A histidine gives this target its family name, and it sits in a loop at the site examined here. The target is a histidine phosphatase family protein from Acidimicrobiia, possibly a single domain of it.

Target sequence: MSILLVRHGSAGDPYRWSGDDAERPLDAGGRDQADRLPDAVGPVLCGRPLAAIRSSRAVRCLQTVGPLAAHHGLAVDDDPALFEGGSSTTTKLVRRLAADPSVDGRVVVLCSHSDVIPDVVRDVVSDGAGLSGGRGCAYASVWELTVADGVVTHAHYHQ

The starting design was a 64-residue minibinder with two helices and a loop at each end: QQQFNDAEDEARNLAFLFFLLGHENEQRGNPAAAAALRALYDALLREVRRRRRERGRRRGYRSN

A model of the two together, with the target as the first chain:
Amino acid sequence: MSILLVRHGSAGDPYRWSGDDAERPLDAGGRDQADRLPDAVGPVLCGRPLAAIRSSRAVRCLQTVGPLAAHHGLAVDDDPALFEGGSSTTTKLVRRLAADPSVDGRVVVLCSHSDVIPDVVRDVVSDGAGLSGGRGCAYASVWELTVADGVVTHAHYHQ
Amino acid sequence: QQQFNDAEDEARNLAFLFFLLGHENEQRGNPAAAAALRALYDALLREVRRRRRERGRRRGYRSN
Repeated sequence: MSILLVRHGSAGDPYRWSGDDAERPLDAGGRDQADRLPDAVGPVLCGRPLAAIRSSRAVRCLQTVGPLAAHHGLAVDDDPALFEGGSSTTTKLVRRLAADPSVDGRVVVLCSHSDVIPDVVRDVVSDGAGLSGGRGCAYASVWELTVADGVVTHAHYHQ
Repeated sequence: QQQFNDAEDEARNLAFLFFLLGHENEQRGNPAAAAALRALYDALLREVRRRRRERGRRRGYRSN
């Protein structure tokens, strides 16, 4: 199975947003990124079924995976483990999914933030996972975590 | 593509870059470079934690 860590698309300047930051939406560039996400994810599936799309409750994250969810006929499940500030909880979620036989041979998408995704990648690499594809955590980018024998064995960056 | 960052986000992005570069140098058998990059990573993590504590004392916390 594989776990895809997706960063939300571009969402404007957080310091110009006057409301609750969790409600700050994608900007026009971010909406374009969301619309292209099905095309970015499709090849990474390698013919495996997409089992679930889970997301941070932040509107910008939900909007990023909305077109992907529609393309695959799936609902987006919000998950408190994916919200900003919670990277250790997110790593625990990733490890739990990796060990879960019900998702074996499938792909799970987790949409989250730039203060979460790099820490999760660091944690799995520190546990011994291989690393490839480059460096970064760009808007709407994908970190592909490959699972074998119940553990994450590789992290690959898709720009 | 327009990106909006604050000083905490910039430090976090650099920390991640140094972690990845350090790991690559370790795998290529460059222990001096890996150690130097690990030191930079550790220093940036301290800065990220300091800024997070400072932001936690302020209203209007925002993430990117």

All structures and binding effects below were computed, and none is an experimental finding. Each mutant was compared with its parent, the best design up to that point.

## H23K and E24W

The mutant carrying H23K and E24W was predicted to bind far less strongly than the parent, and yielded no reliable pose. In the binder's first helix, His23 had rested against target Val125 and Leu131, while Glu24 formed a salt bridge with target Arg135. Putting a charge beside nonpolar residues and removing an ion pair could each have hurt. The starting design remained the parent.

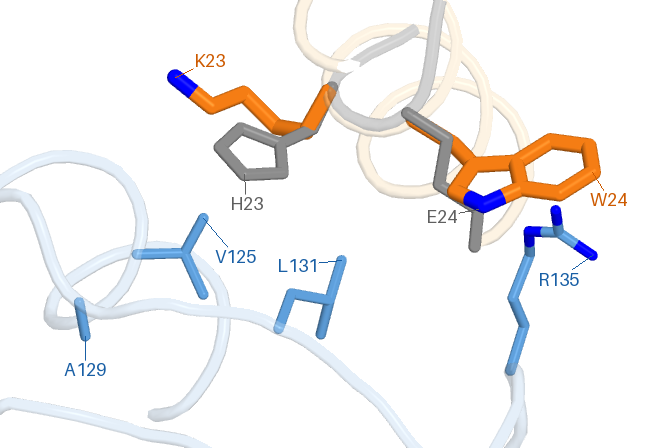
H23K and E24W near target Val125, Leu131 and Arg135, with old side chains gray, new ones orange and target residues blue. In every panel, a dashed line is a polar contact in that particular model; the description keeps to bonds found in a majority of the models.

## Q3M and F19E

With Q3M and F19E introduced, the predicted verdict was severe impairment, and both were dropped. Binder Gln3, in the N-terminal loop, had touched target Tyr139, and Phe19, in the first helix, had covered target Arg122 and Val125. The mutant could not be placed with confidence. A carboxylate seemed ill suited to the valine, although Q3M may have contributed.

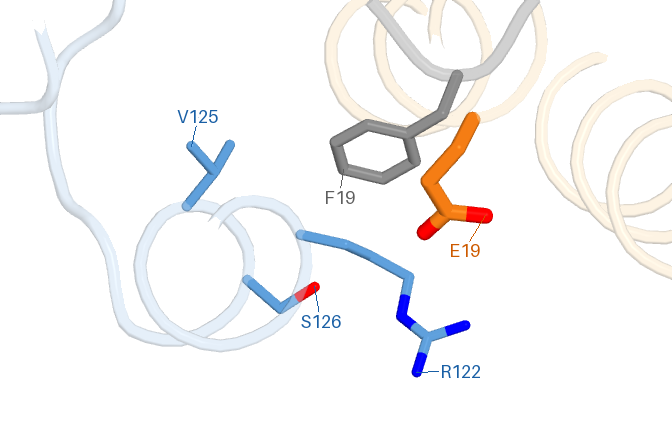
F19E beside target Arg122, Val125 and Ser126.

## R12H

R12H was classed as affinity-enhancing in the model and became the parent. Binder Arg12, in the first helix, had lain against target Asp115. Histidine kept that contact, reached target Pro118 and hydrogen-bonded to target Asp119. The binder also resettled, gaining a salt bridge from its Arg49 to Asp119 while its Arg62 lost some contacts. The compact ring probably fitted this acidic patch better than the long arginine.

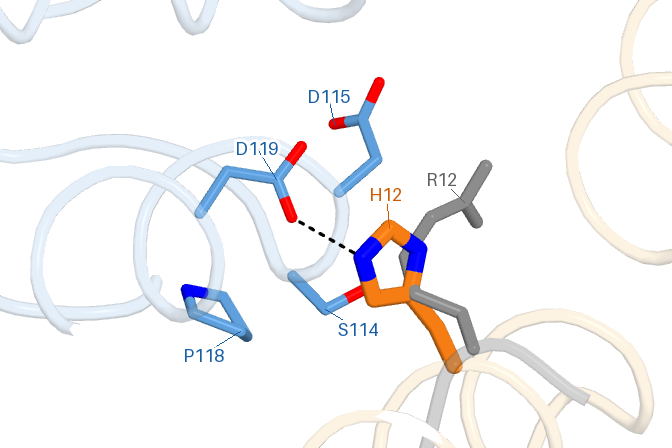
R12H among target Ser114, Asp115, Pro118 and Asp119.

## F19M

The prediction for F19M was a large impairment, and it was discarded. Binder Phe19 had lain across target Arg122 and Val125, whereas methionine gave no dependable pose. Since methionine is also nonpolar, this suggested that the site needed the broad, rigid face of a ring.

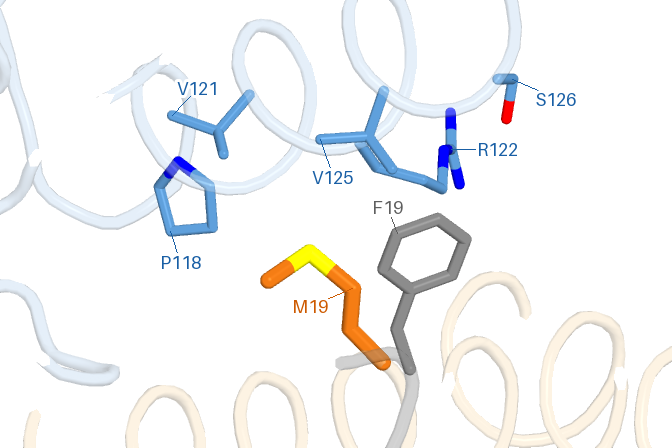
F19M near target Pro118, Val121, Arg122 and Val125.

## R55Y

Computationally, the binder carrying R55Y compared very unfavorably with the parent and was set aside. Arg55, in the binder's second helix, had leaned on target Tyr15, and the mutant had no credible pose. A flexible cation can lie well along an aromatic ring, but that contact alone did not explain so large a loss.

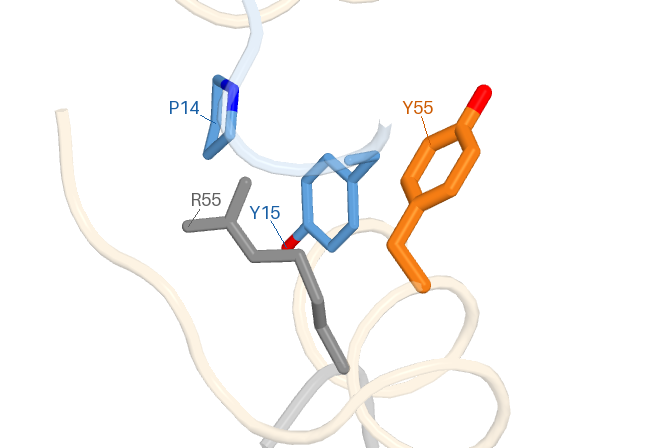
R55Y beside target Pro14 and Tyr15.

## D9Q

The D9Q mutant was predicted to bind less strongly than the parent and was not kept. Binder Asp9, in the first helix, had formed a salt bridge with target Arg7 and a hydrogen bond with target Ser114. Neutral glutamine retained only the hydrogen bond. The binder moved, and its His12 left target Pro118. Both the lost charge and the longer side chain may have mattered.

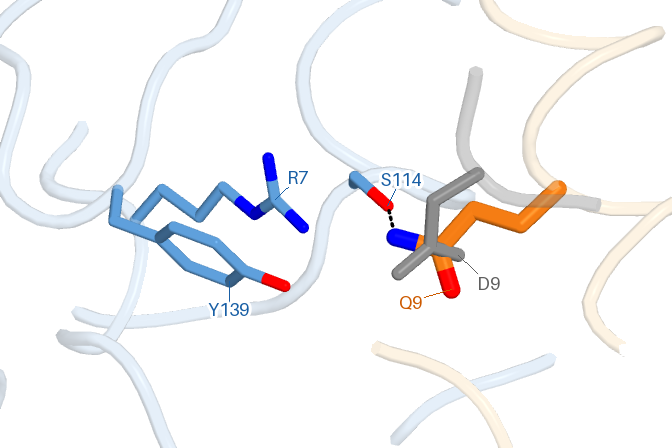
D9Q near target Arg7, Ser114 and Tyr139.

## A7P and R59Q

For A7P with R59Q, the computed verdict was improvement, and both were carried forward. Binder position 7, early in the first helix, made no lasting target contact as either residue. Arg59, in the second helix, had paired with target Asp21 but also sat near the positive charge of target Arg24. Glutamine lay against target Tyr15 instead. Relief of repulsion or stiffening by proline could have helped, and the two were not separated.

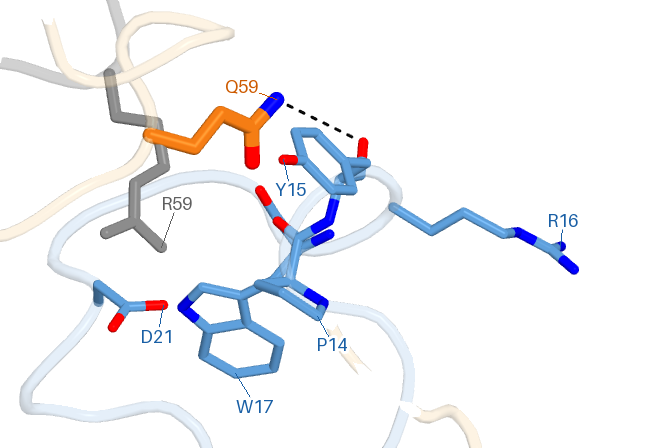
R59Q near target Tyr15, Trp17 and Asp21.

## Q2P and N5F

The mutant with Q2P and N5F was rated affinity-enhancing by prediction and became the parent. Both positions lay in the binder's N-terminal loop, where residue 2 stayed clear of the target before and after. Asn5 had only grazed target Tyr139, whereas phenylalanine settled against it. Aromatic packing was a plausible cause, though proline may also have steadied the loop.

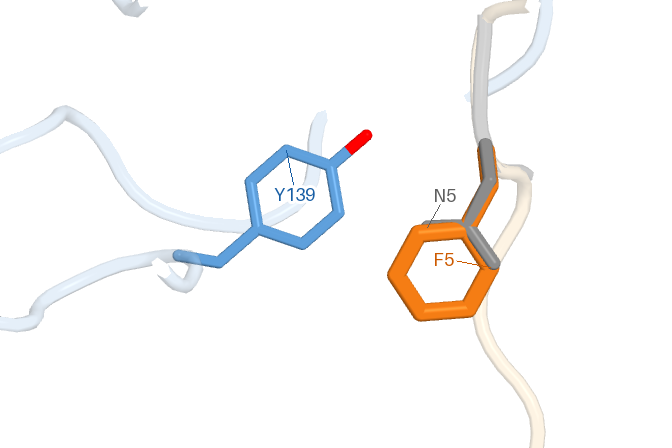
N5F beside target Tyr139.

## R52E

R52E came out as a large predicted impairment and was rejected. Binder Arg52, in the second helix, had rested against target Asp115. Glutamate made no stable contact, and binder His12 lost its hold on target Pro118 and Asp119. Reversing the charge beside an acidic patch probably disturbed the neighboring interactions too.

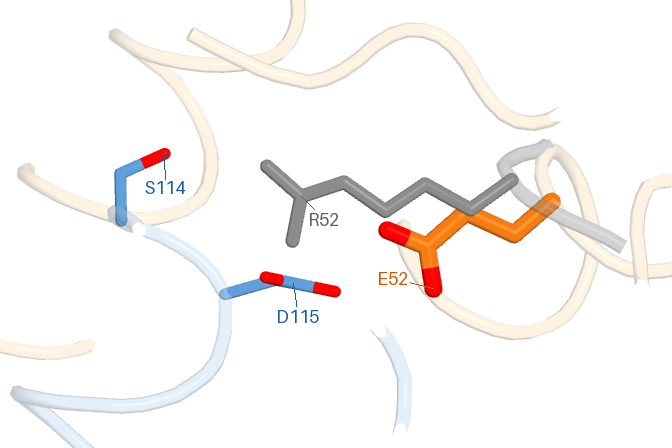
R52E near target Ser114 and Asp115.

## Q3M, F4Y and F5P

In the model, the binder carrying Q3M, F4Y and F5P bound far less favorably than the parent, which was retained. In the binder's N-terminal loop, Gln3 had touched target Ser10 and Tyr139, and Phe5 had also met Tyr139. Phe4 had covered target Gly12, Asp13 and Pro14, with its backbone hydrogen-bonded to Tyr139. Met3 and Pro5 lost contact, and Tyr4 merely brushed Asp13. Binder Pro2 reached Tyr139, but the loop had largely let go, and no single mutation could be blamed.

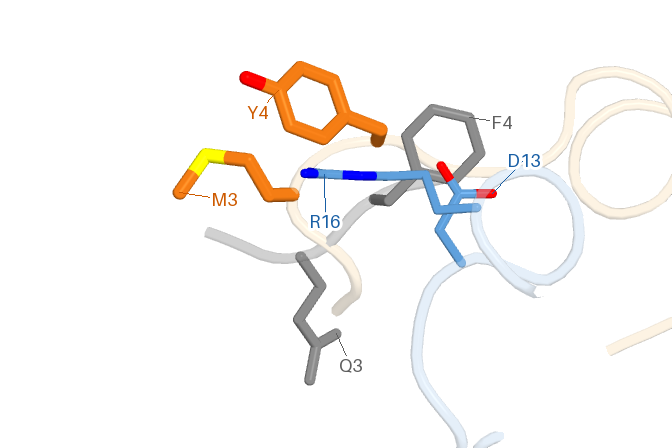
F4Y and Q3M near target Asp13 and Arg16, with the old binder laid onto the new pose.

## D9E

The D9E mutant was expected to bind much less strongly than the parent and went no further. Glutamate kept the salt bridge to target Arg7 but lost the hydrogen bond and packing with target Ser114. Binder Phe4 and Phe5 also lost interactions with target Tyr139. Together with D9Q, this suggested that aspartate's short reach mattered and that charge alone was insufficient.

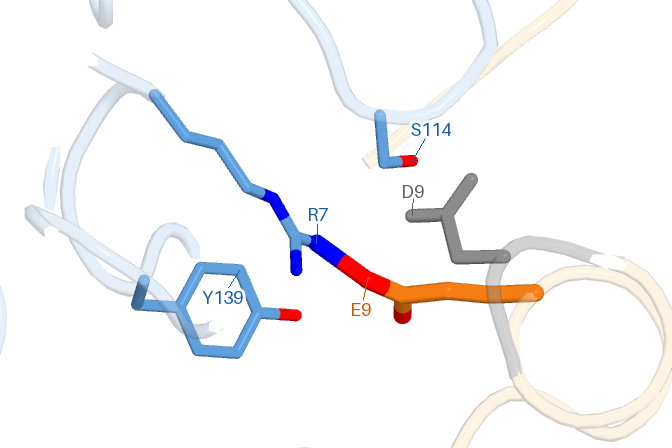
D9E near target Arg7, Ser114 and Tyr139.

## N13Q, L17A and L45Y

When N13Q, L17A and L45Y were introduced, the predicted verdict was improvement, and all three entered the parent. In the binder's first helix, Asn13 had made only glancing contacts, while the longer glutamine lay against target Cys137 and hydrogen-bonded to its backbone. Ala17 gave up most of leucine's contact with target Arg135, which binder Phe16 now touched. In the second helix, Leu45 had skimmed target Asp119 and Arg122, and tyrosine hydrogen-bonded to both. Binder Arg49 lost its bridge to Asp119 but also its closeness to the like-charged Arg122. The new hydrogen bonds may have driven the gain, though no mutation was tested alone.

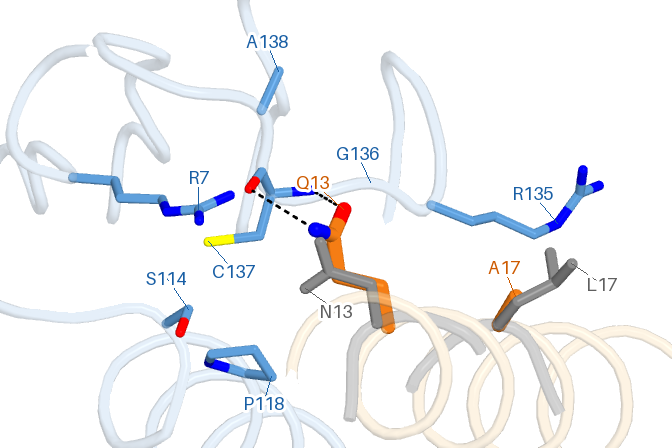
N13Q and L17A near target Pro118, Arg135 and Cys137.

## R52D and G60P

The mutant with R52D and G60P was marked as strongly affinity-lowering in the prediction and was abandoned. Binder Asp52 put a negative charge near target Asp115, where arginine had rested. In the C-terminal loop, Pro60 lost glycine's faint contact with target Tyr15. Binder Arg49 gained salt bridges to target Asp115 and Asp119, but the N-terminal loop loosened. Repulsion was consistent with R52E, although the proline may have added strain.

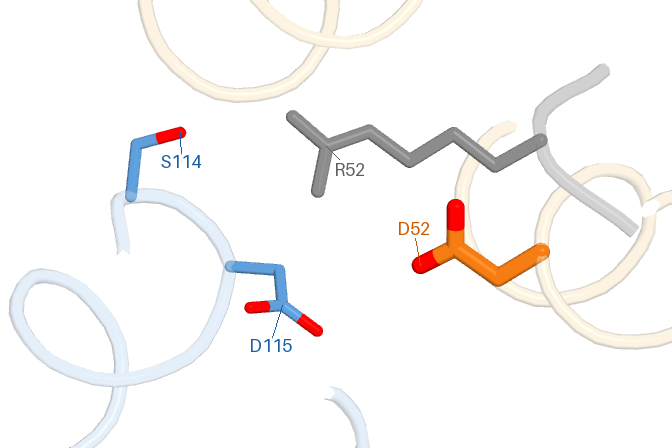
R52D near target Ser114 and Asp115.

## Q59M

Q59M was a probable wash for predicted binding, so the parent kept glutamine. Both side chains lay against target Tyr15, to which binder Asp6 gained a hydrogen bond. The contact apparently did not require glutamine's amide.

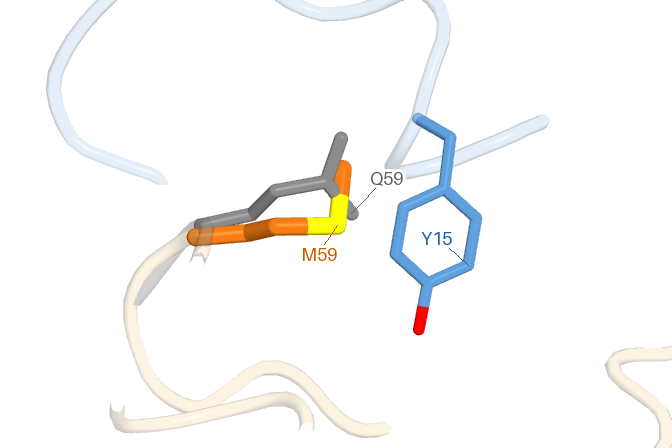
Q59M beside target Tyr15.

## R62P

Computationally, the binder carrying R62P bound less favorably than the parent and was not adopted. Arg62, in the binder's C-terminal loop, had hydrogen-bonded to the backbone of target Pro14 and Trp17 and lain against Pro14, Tyr15 and Asp21. Proline, with no donor and little reach, kept none of this. Binder Arg55 and Gln59 also left Tyr15, and new hydrogen bonds from binder Tyr61 apparently did not compensate.

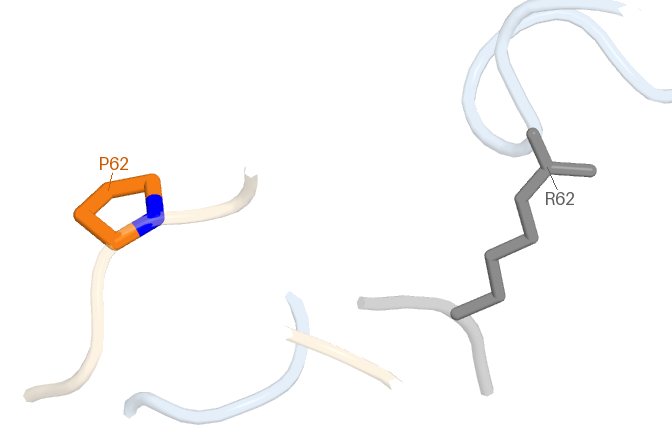
R62P, with the old binder laid onto the new pose and no target residue close enough to be drawn.

## H23F

The H23F mutant was predicted to bind about as strongly as the parent, which stayed in place. Either ring at this binder position rested against target Val125, so histidine's polar atoms seemed dispensable, and extra hydrophobicity brought no clear benefit.

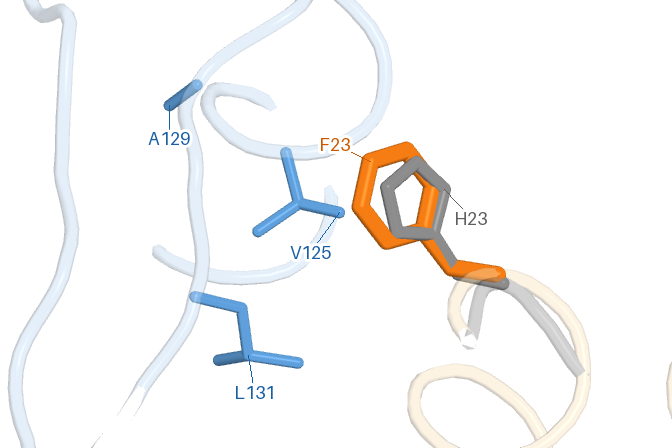
H23F near target Val125, Ala129 and Leu131.

## D6E, F16W and R62M

With D6E, F16W and R62M, the computed verdict was severe impairment, and none was kept. Binder Glu6 met target Pro14, which aspartate had only brushed. Binder Phe16 had nestled among target Pro118, Val121, Arg135, Gly136 and Trp143. Tryptophan exchanged the Arg135 and Gly136 packing for contact with Arg122 and a hydrogen bond to the Arg135 backbone. Binder Met62 lost the arginine's contacts, the binder shifted, and its N-terminal loop slipped. Either the bulkier ring or the missing arginine could have contributed.

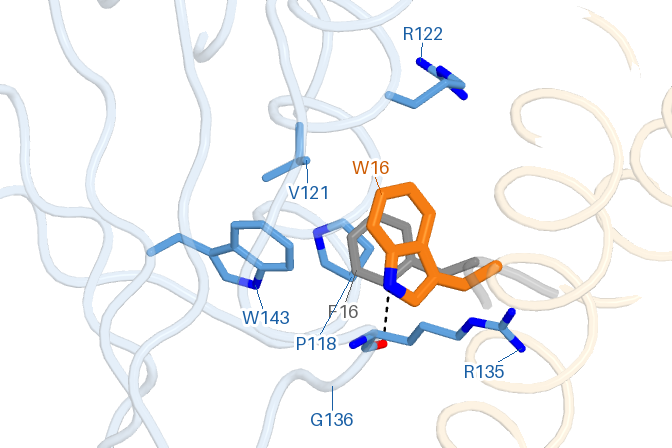
F16W among target Pro118, Val121, Arg122, Arg135, Gly136 and Trp143.

## What the target favored

The best design carried Q2P, N5F, A7P, R12H, N13Q, L17A, L45Y and R59Q. It was predicted to bind far better than the start, with a confidently modelled interface.

Final sequence: QPQFFDPEDEAHQLAFAFFLLGHENEQRGNPAAAAALRALYDALYREVRRRRRERGRRQGYRSN

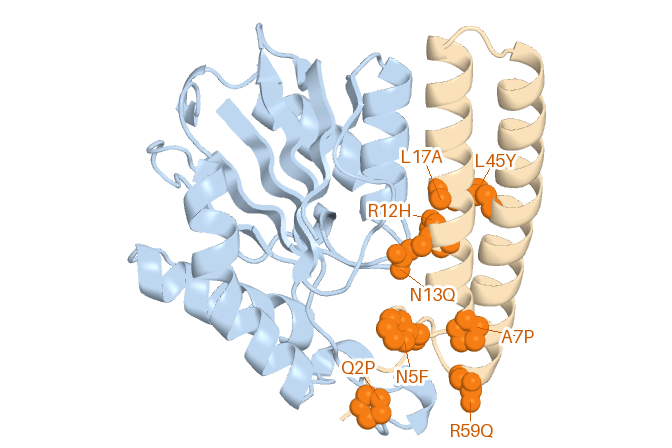
The whole final complex, with the target pale blue, the binder pale orange and side chains that differ from the start as orange spheres.

The predictions favored a nonpolar face on the binder's first helix, with Phe16, Phe19 and Leu20 covering the target surface around Pro118, Val121, Val125, Leu131 and Trp143. Beside it, they favored a short acid at binder position 9 for target Arg7 and Ser114, and His12 and Arg52 against the target's acidic Asp115 and Asp119 patch. Binder Gln13 and Tyr45 added hydrogen bonds, though their support came from a combined mutant.

At the ends, the favored design held target Tyr139 and the Gly12 to Pro14 stretch with binder Phe4 and Phe5, and the target Tyr15 loop with binder Arg55 and Arg62. Binder Glu24, Tyr41, Ser63 and Asn64 supplied further polar contacts that were never tested individually. Binder position 23 tolerated phenylalanine, and position 59 tolerated methionine. The predictions argued against lengthening binder Asp9, removing the ring at 19, placing an acid at 52, replacing Arg55 with tyrosine or giving up Arg62.